A nanobody against L-rhamnose mutarotase

This site on L-rhamnose mutarotase posed a problem of mixed chemistry. Its helices and long loops placed nonpolar side chains and exposed backbone among glutamates and arginines, so a binder had to cover greasy surface without stranding polar groups away from water.

Target sequence: MERVCFLLRVRADRLDEYRERHRAVWSEMREALVECGWGNYTLFLRADGLLVGYLECEDFAAAQRCMEARAVNARWQAEMAPFFELPTGDRPGSDPAAPGRGAEEAAGTVFERLEEVFHLA

Starting nanobody: QLQLVETGGGLVKPGGSLRLSCVVSGFWLFFHKVAWVRQAPGKELEWVSSIIAMRHRTYYEDSVKGRFTISTDNAKNTLYLQMSSLKPEDTAVYYCARLEPESPEYDYWGQGTQVTVSS

Predicted complex (target, then binder):
């Protein structure tokens, strides 16, 4: 069993719509998450767009691969992508001063995961 | 069906520039970590650059930092590698590839595009 906590950033100018879309997540999407082992899956959103995700699963890599195989996931991702995008053609160069270059950088880790430092059962 | 197709390779003189493209279908580039990986004749695969578009994070191998720029156009589901100040040692077949979630392994590869840097 893994406890997973991750961070994402939602566009500050799209927060209200992001909240609305998550008040009625598609039933097919909810079913897929359950079937793929995304237990106790909870998203927290701070007013400036910081998104904190929490879930419990047996194997997070397998849970992600399971979702990727579901057609509903591809449709949901298409709906969600605009909430995270910036215009790519006008984007300033990213700051390379502190890119993550460790083992976590080398792996296929899309999410910025936080280290668990305490758990009370 | 998942597909990655590289284009933009060619012959260029030292100091020149090329832009490689990788058109992706079957998955959304934005939600995956993707990379450029190259193989020079007789050598092993060498990671060049990676991007996580959703986090706005880019990563570069030391020998290409400052010369190569990885980017995406998410509306076109396309990955790019802008290469400048090319050197003969950049000669290789360049592949775009997707990393498997939570793994150092690549699960899908393009066919590759040849880049040759010589006078």
């Amino acid at each position: 069993m893994e406890r997973v906590c991750f961070l994402l950033r939602v566009r500050a100018d799209r927060l209200d719509e992001y909240r609305e879309r998550h008040r009625a997540v598609w039933s097919e999407m909810r079913e897929a998450l359950v079937e793929c082992g995304w237990g106790n899956y909870t998203l927290f959103l701070r007013a400036d767009g910081l998104l904190v995700g929490y879930l419990e699963c047996e194997d997070f890599a397998a849970a992600q691969r399971c979702m990727e195989a579901r057609a509903v996931n591809a449709r949901w991702q298409a709906e969600m992508a605009p909430f995270f995008e910036l215009p790519t053609g006008d984007r300033p160069g990213s700051d390379p001063a502190a890119p993550g270059r460790g083992a976590e950088e080398a792996a296929g880790t899309v999410f910025e995961r936080l280290e668990e430092v305490f758990h009370l059962a | 069906q998942l597909q990655l197709v590289e284009t933009g390779g060619g012959l260029v003189k030292p100091g020149g520039s090329l832009r490689l493209s990788c058109v992706v279908s079957g998955f959304w580039l934005f939600f995956h970590k993707v990379a450029w990986v190259r193989q020079a004749p007789g050598k092993e695969l060498e990671w060049v650059s990676s991007i996580i578009a959703m986090r706005h994070r880019t990563y570069y191998e030391d020998s290409v930092k400052g010369r190569f720029t990885i980017s995406t156009d998410n509306a076109k589901n396309t990955l790019y590698l802008q290469m400048s100040s090319l050197k003969p040692e950049d000669t290789a077949v360049y592949y775009c590839a997707r990393l498997e979630p939570e793994s150092p392994e690549y699960d899908y590869w393009g066919q590759g595009t040849q880049v040759t840097v010589s006078s």

All structures were generated by modelling, and the effects on binding were predicted from them rather than measured. Residues are numbered sequentially along each chain, not by an antibody scheme. Each variant was made from, and compared with, the current lead, initially the starting nanobody.

1. Y59H+L99H changed a CDR2 tyrosine with no steady target contact and a CDR3 leucine that lay against target A107 and G108. Predicted binding moved upward, and the variant became the current lead. In a shifted pose, H59 hydrogen-bonded to target E105 and H99 kept the G108 contact. Binder N74 reached target E85, while binder E100 lost its salt bridge to target R65. Neither mutation could be credited alone.

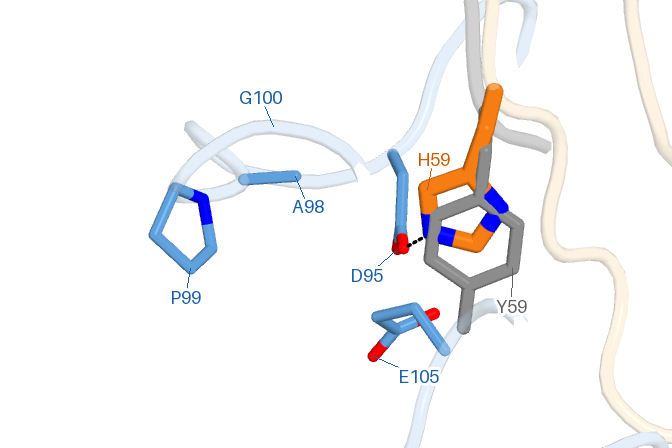
Y59H near target P99, G100 and E105, with the old side chain gray, the new one orange and target residues blue. Throughout, dashed lines are the polar contacts of just the one model drawn; the text counts only contacts that most of the models share.

2. R55F+R57N replaced two CDR2 arginines: R55 rested on target V110, F111 and E112, while R57 had no regular partner. Predicted binding deteriorated sharply, and no reliable pose emerged. Removing positive charge near an acidic stretch of the target may have been responsible.

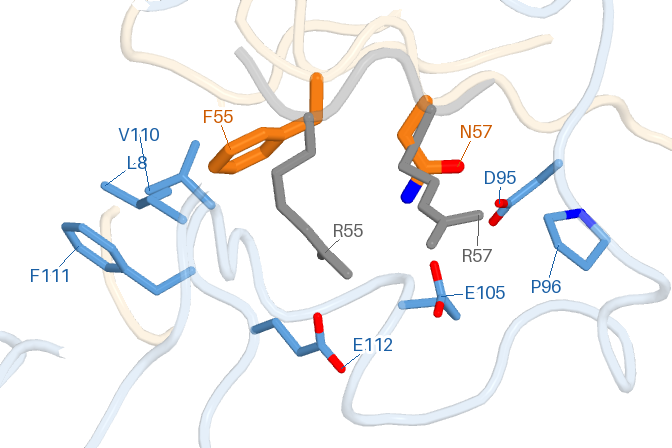
R55F+R57N laid onto the lead's pose, near target E105, V110, F111 and E112.

3. F31I+H56F altered F31 in CDR1, which sat on the target helix at Q77, M80 and A81, and H56 in CDR2, which touched target L86 and P92 and hydrogen-bonded to the F84 backbone. This sequence was predicted to bind far more loosely and could not be placed with confidence. Isoleucine lacks a flat ring and phenylalanine cannot make histidine's hydrogen bond, so either change could have mattered.

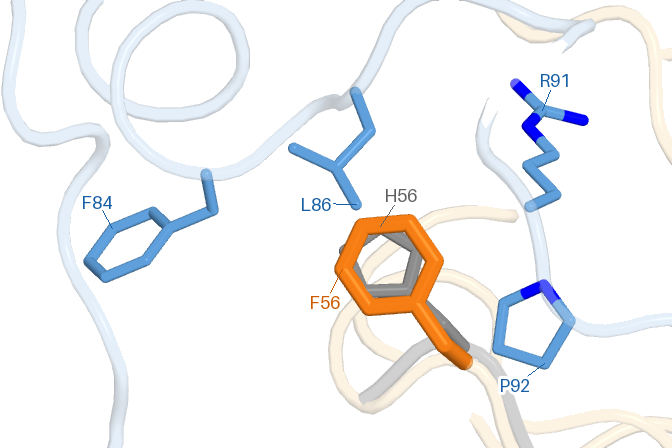
H56F laid onto the lead's pose, near target F84, L86, R91 and P92.

4. W28F reduced a CDR1 tryptophan that covered target A74, Q77 and A78 and hydrogen-bonded to the A74 backbone. Were it adopted, the target would be expected to be held more weakly, so the lead stood. F28 touched target A81 instead, binder H56 gained target P87, and binder N74 lost target E85. The larger indole, with its NH donor, probably secured this helix better than a phenyl ring could.

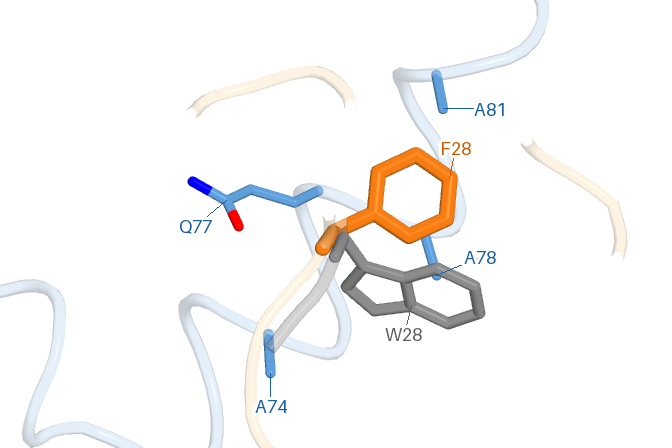
W28F beside target A74, Q77, A78 and A81.

5. F31H+S103V changed the ring lying on target Q77, M80 and A81, together with a CDR3 serine whose backbone paired with that of target A107 and G108. Upon these mutations, the complex was predicted to form much less readily, and no dependable pose was found. Histidine may have been too polar for the helical patch, or branched valine may have disturbed the backbone pairing.

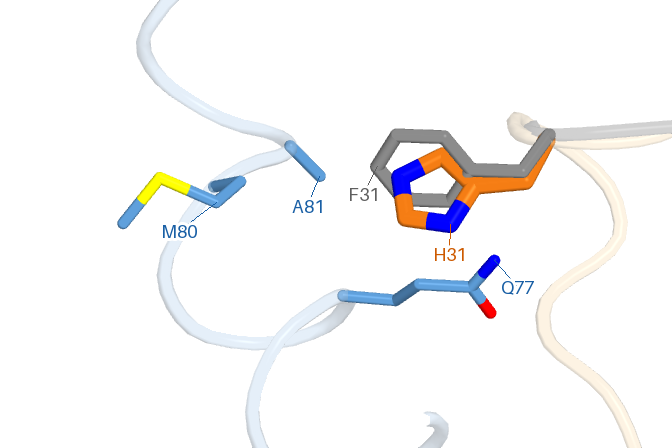
F31H laid onto the lead's pose, near target Q77, M80 and A81.

6. T58F replaced a CDR2 threonine that hydrogen-bonded to the backbone of target G93. In this mutant, predicted binding was greatly enhanced, and it became the current lead. F58 spread across target P92, G93, S94 and P96. Elsewhere, binder R55 gained a salt bridge to target E112, while binder K33 lost a bond to the target E105 backbone. Prolines and glycine offer good surfaces for an aromatic ring, and covering them probably outweighed the lost hydrogen bonds.

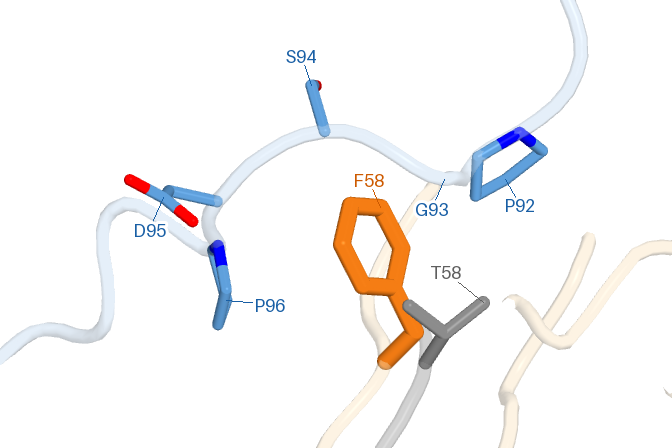
T58F beside the target loop from P92 to P96.

7. H56G+F58T altered two CDR2 rings: H56 touched target E85 and L86 and bonded to the F84 backbone, while F58 covered the target loop around P92. Predicted binding moved steeply downward. The pose shifted, with G56 only grazing target P87 and R91 and T58 finding no lasting partner. Undoing T58F probably explained part of the loss, and stripping the side chain from position 56 may have added to it.

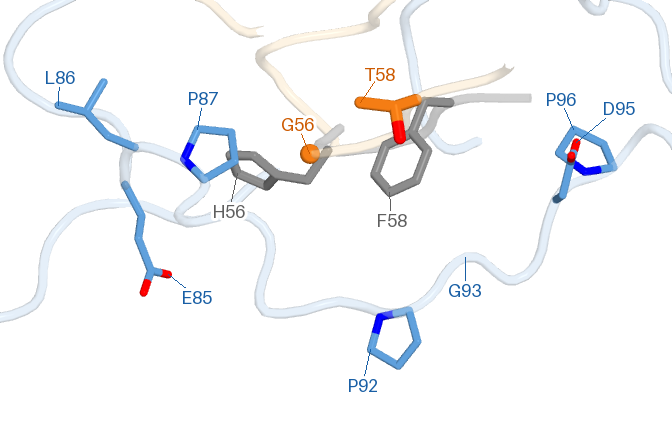
H56G+F58T near target E85, L86, P87, P92 and P96.

8. M54I+H59Y exchanged a CDR2 methionine lying against target L8 and F84, and restored tyrosine where H59 now only brushed target E105. Predicted binding improved, and both mutations entered the current lead. I54 kept the same partners and Y59 met target E104. As the pose shifted, binder K33 bonded to the target G108 backbone and binder I52 settled on target G108 and T109. A closer fit along this loop may have explained the gain, though neither mutation was isolated.

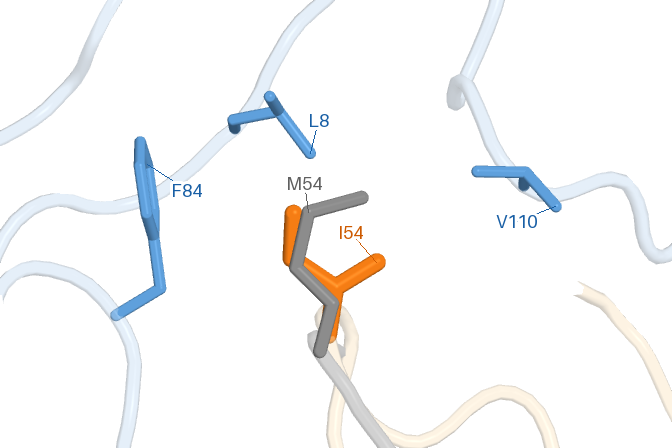
M54I among target L8, F84 and V110.

9. R55H+Y59V changed Y59, which touched target E104, and R55, which lay on target V110, bonded to the T109 backbone and formed a salt bridge with E112. The resulting sequence was predicted to bind much more loosely. H55 touched target L8 and bonded to the V110 backbone, but made no salt bridge, and V59 met target R101. The contacts just gained by binder K33 and I52 disappeared. Histidine plausibly lacked arginine's reach and charge, although valine could have shared the blame.

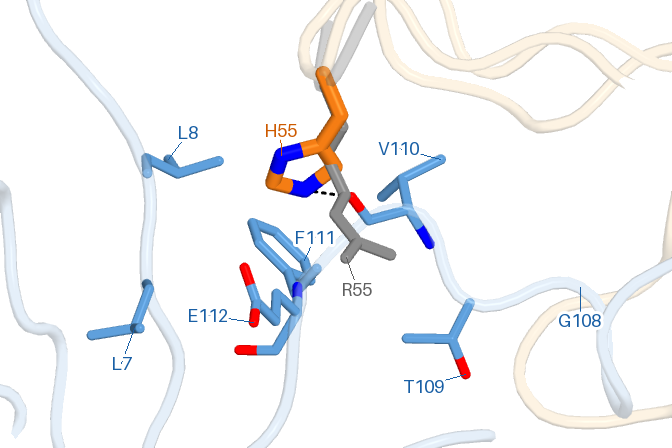
R55H near target L8, T109, V110 and E112.

10. F31S+R55N put small polar residues in place of the ring on target Q77, M80 and A81 and the arginine paired with target E112. With this pair adopted, the target would be expected to be held far more weakly. No credible pose remained, perhaps because nonpolar cover and an ion pair were removed together.

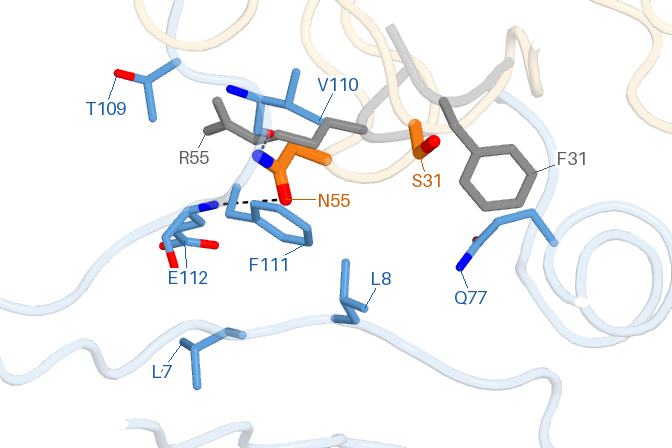
F31S+R55N near target Q77, T109, V110 and E112.

11. F31T+S50Y changed the same helix-facing ring and a CDR2 serine that scarcely reached target E105. The complex was predicted to form far less readily, and its geometry was uncertain. Threonine may have covered too little of the helix, or tyrosine may have crowded a space that had housed serine.

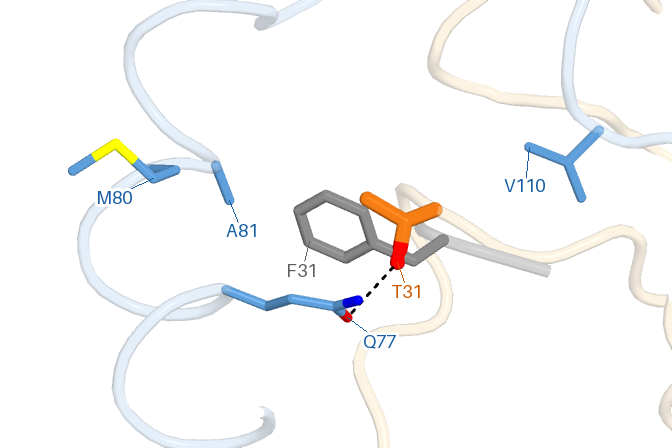
F31T near target Q77, M80, A81 and V110.

12. W28F+F30Y altered two CDR1 aromatics: W28, bonded to the target A74 backbone, and F30, lying on target A81, F84 and E85. The mutant's predicted binding was greatly diminished. In a shifted pose, F28 still covered target A74, Q77 and A78 but lacked the hydrogen bond, while Y30 bonded to the backbone of target F84 and E85. Binder K33 and I52 lost contacts at target G108. As in variant 4, losing the indole probably hurt, and the new bonds evidently did not compensate.

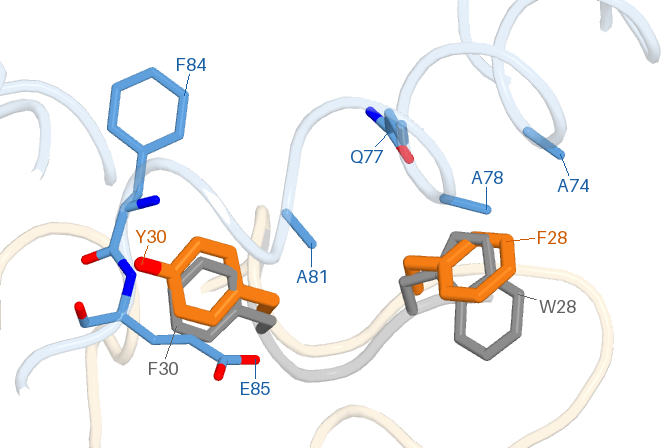
W28F+F30Y beside target A74, Q77, A78, A81, F84 and E85.

13. F31E+R55I introduced an acid where F31 met target Q77, M80 and A81, and a hydrocarbon where R55 paired with target E112. Predicted binding deteriorated severely, leaving no trustworthy pose. Burying a carboxylate against methionine and alanine would probably be costly, as would giving up the salt bridge.

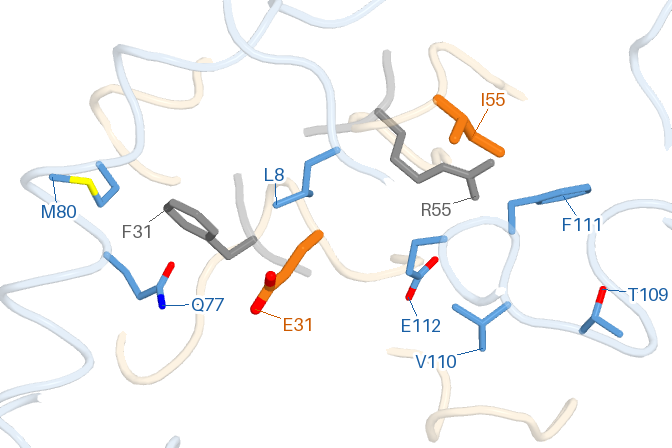
F31E+R55I near target Q77, M80, V110 and E112.

14. F31L+K33A changed the ring on the target helix and a CDR1 lysine that bonded to the backbone of target E105 and G108. This sequence was predicted to bind far less tightly. The pose moved, and L31 retained only target Q77, while A33 touched target G108 without either hydrogen bond. Binder F30 slid from target F84 and E85 to L86. Nonpolar character alone may not have sufficed at position 31, but the missing lysine offered an equally plausible explanation.

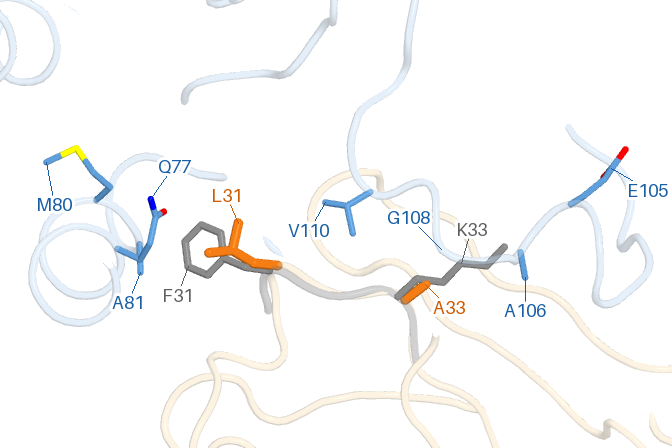
F31L+K33A near target Q77, M80, A81, E105 and G108.

15. I54N replaced the CDR2 isoleucine against target L8 and F84 with an amide of similar size. Were it adopted, the predicted hold on the target would be far weaker. No convincing pose was obtained. Since both methionine and isoleucine had been accommodated here, the likely cost was burying a polar group between nonpolar side chains.

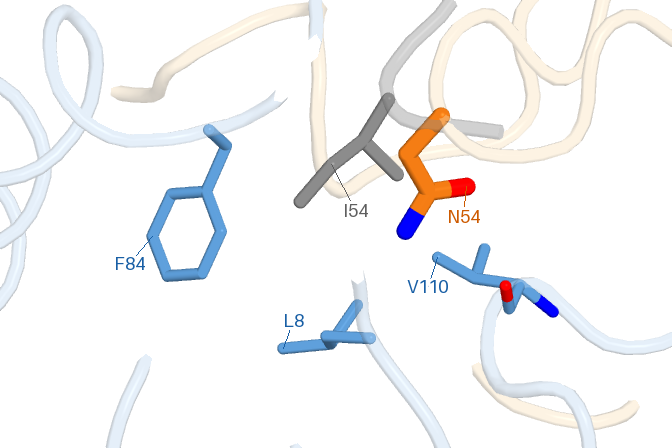
I54N among target L8, F84 and V110.

16. F31H+I54L changed the residue on target Q77, M80 and A81 and the one on target L8 and F84. Upon this pairing, the complex was predicted to form much less readily, with no settled pose. F31H had also appeared in variant 5, which cast suspicion on the polar ring, but leucine's different branching could not be excluded.

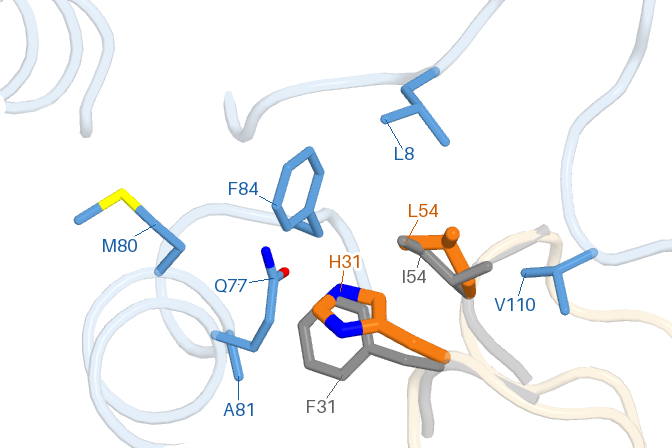
F31H+I54L near target L8, Q77, M80, A81 and F84.

17. I54M+E102D restored methionine beside target L8 and F84 and shortened a CDR3 glutamate that touched target F60 and A61, hydrogen-bonded to Q64 and formed a salt bridge with R113. Predicted binding of the mutant was strongly diminished, and it could not be reliably positioned. Methionine had served in earlier leads, so aspartate's shorter reach was the likelier cause, although it was not tested alone.

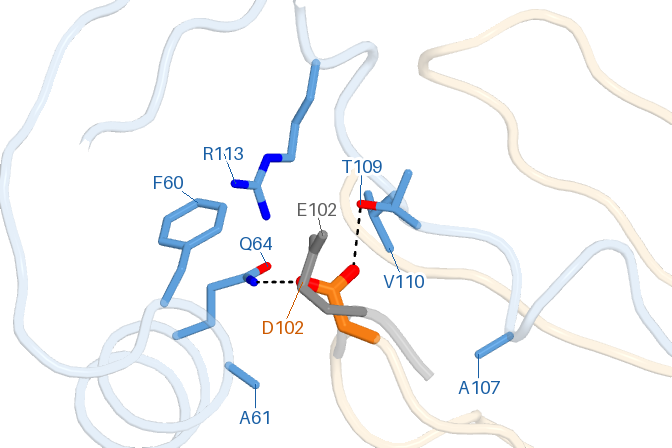
E102D near target F60, A61, Q64 and R113.

The best design overall was variant 8. It carried M54I+T58F+L99H relative to the start, had a confidently modelled interface, and was predicted to bind far better than the starting nanobody.

Final sequence: QLQLVETGGGLVKPGGSLRLSCVVSGFWLFFHKVAWVRQAPGKELEWVSSIIAIRHRFYYEDSVKGRFTISTDNAKNTLYLQMSSLKPEDTAVYYCARHEPESPEYDYWGQGTQVTVSS

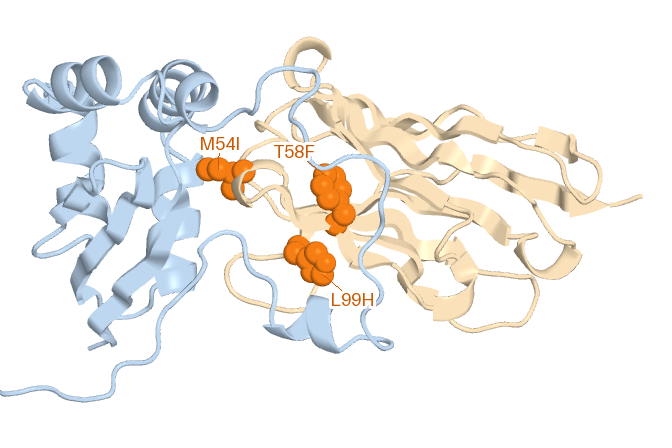
The whole final complex, with the target pale blue, the binder pale orange and side chains that differ from the start as orange spheres.

The predictions favored a binder that matched each patch of this target with its own chemistry. Single mutations gave the clearest evidence: phenylalanine at binder position 58 for the target loop around P92, a nonpolar residue such as isoleucine at 54 for target L8 and F84, and tryptophan at 28 to cover the target helix and bond to its backbone at A74.

Paired mutations suggested, less firmly, keeping binder F31 on target M80 and A81, and binder K33 and H56 as partners for exposed target backbone. They also favored long charged side chains, with binder R55 reaching target E112 and binder E102 reaching target R113. The predictions disfavored variants that put polar groups on the nonpolar patches, shrank the aromatic contacts, or shortened or neutralized those two salt-bridging residues.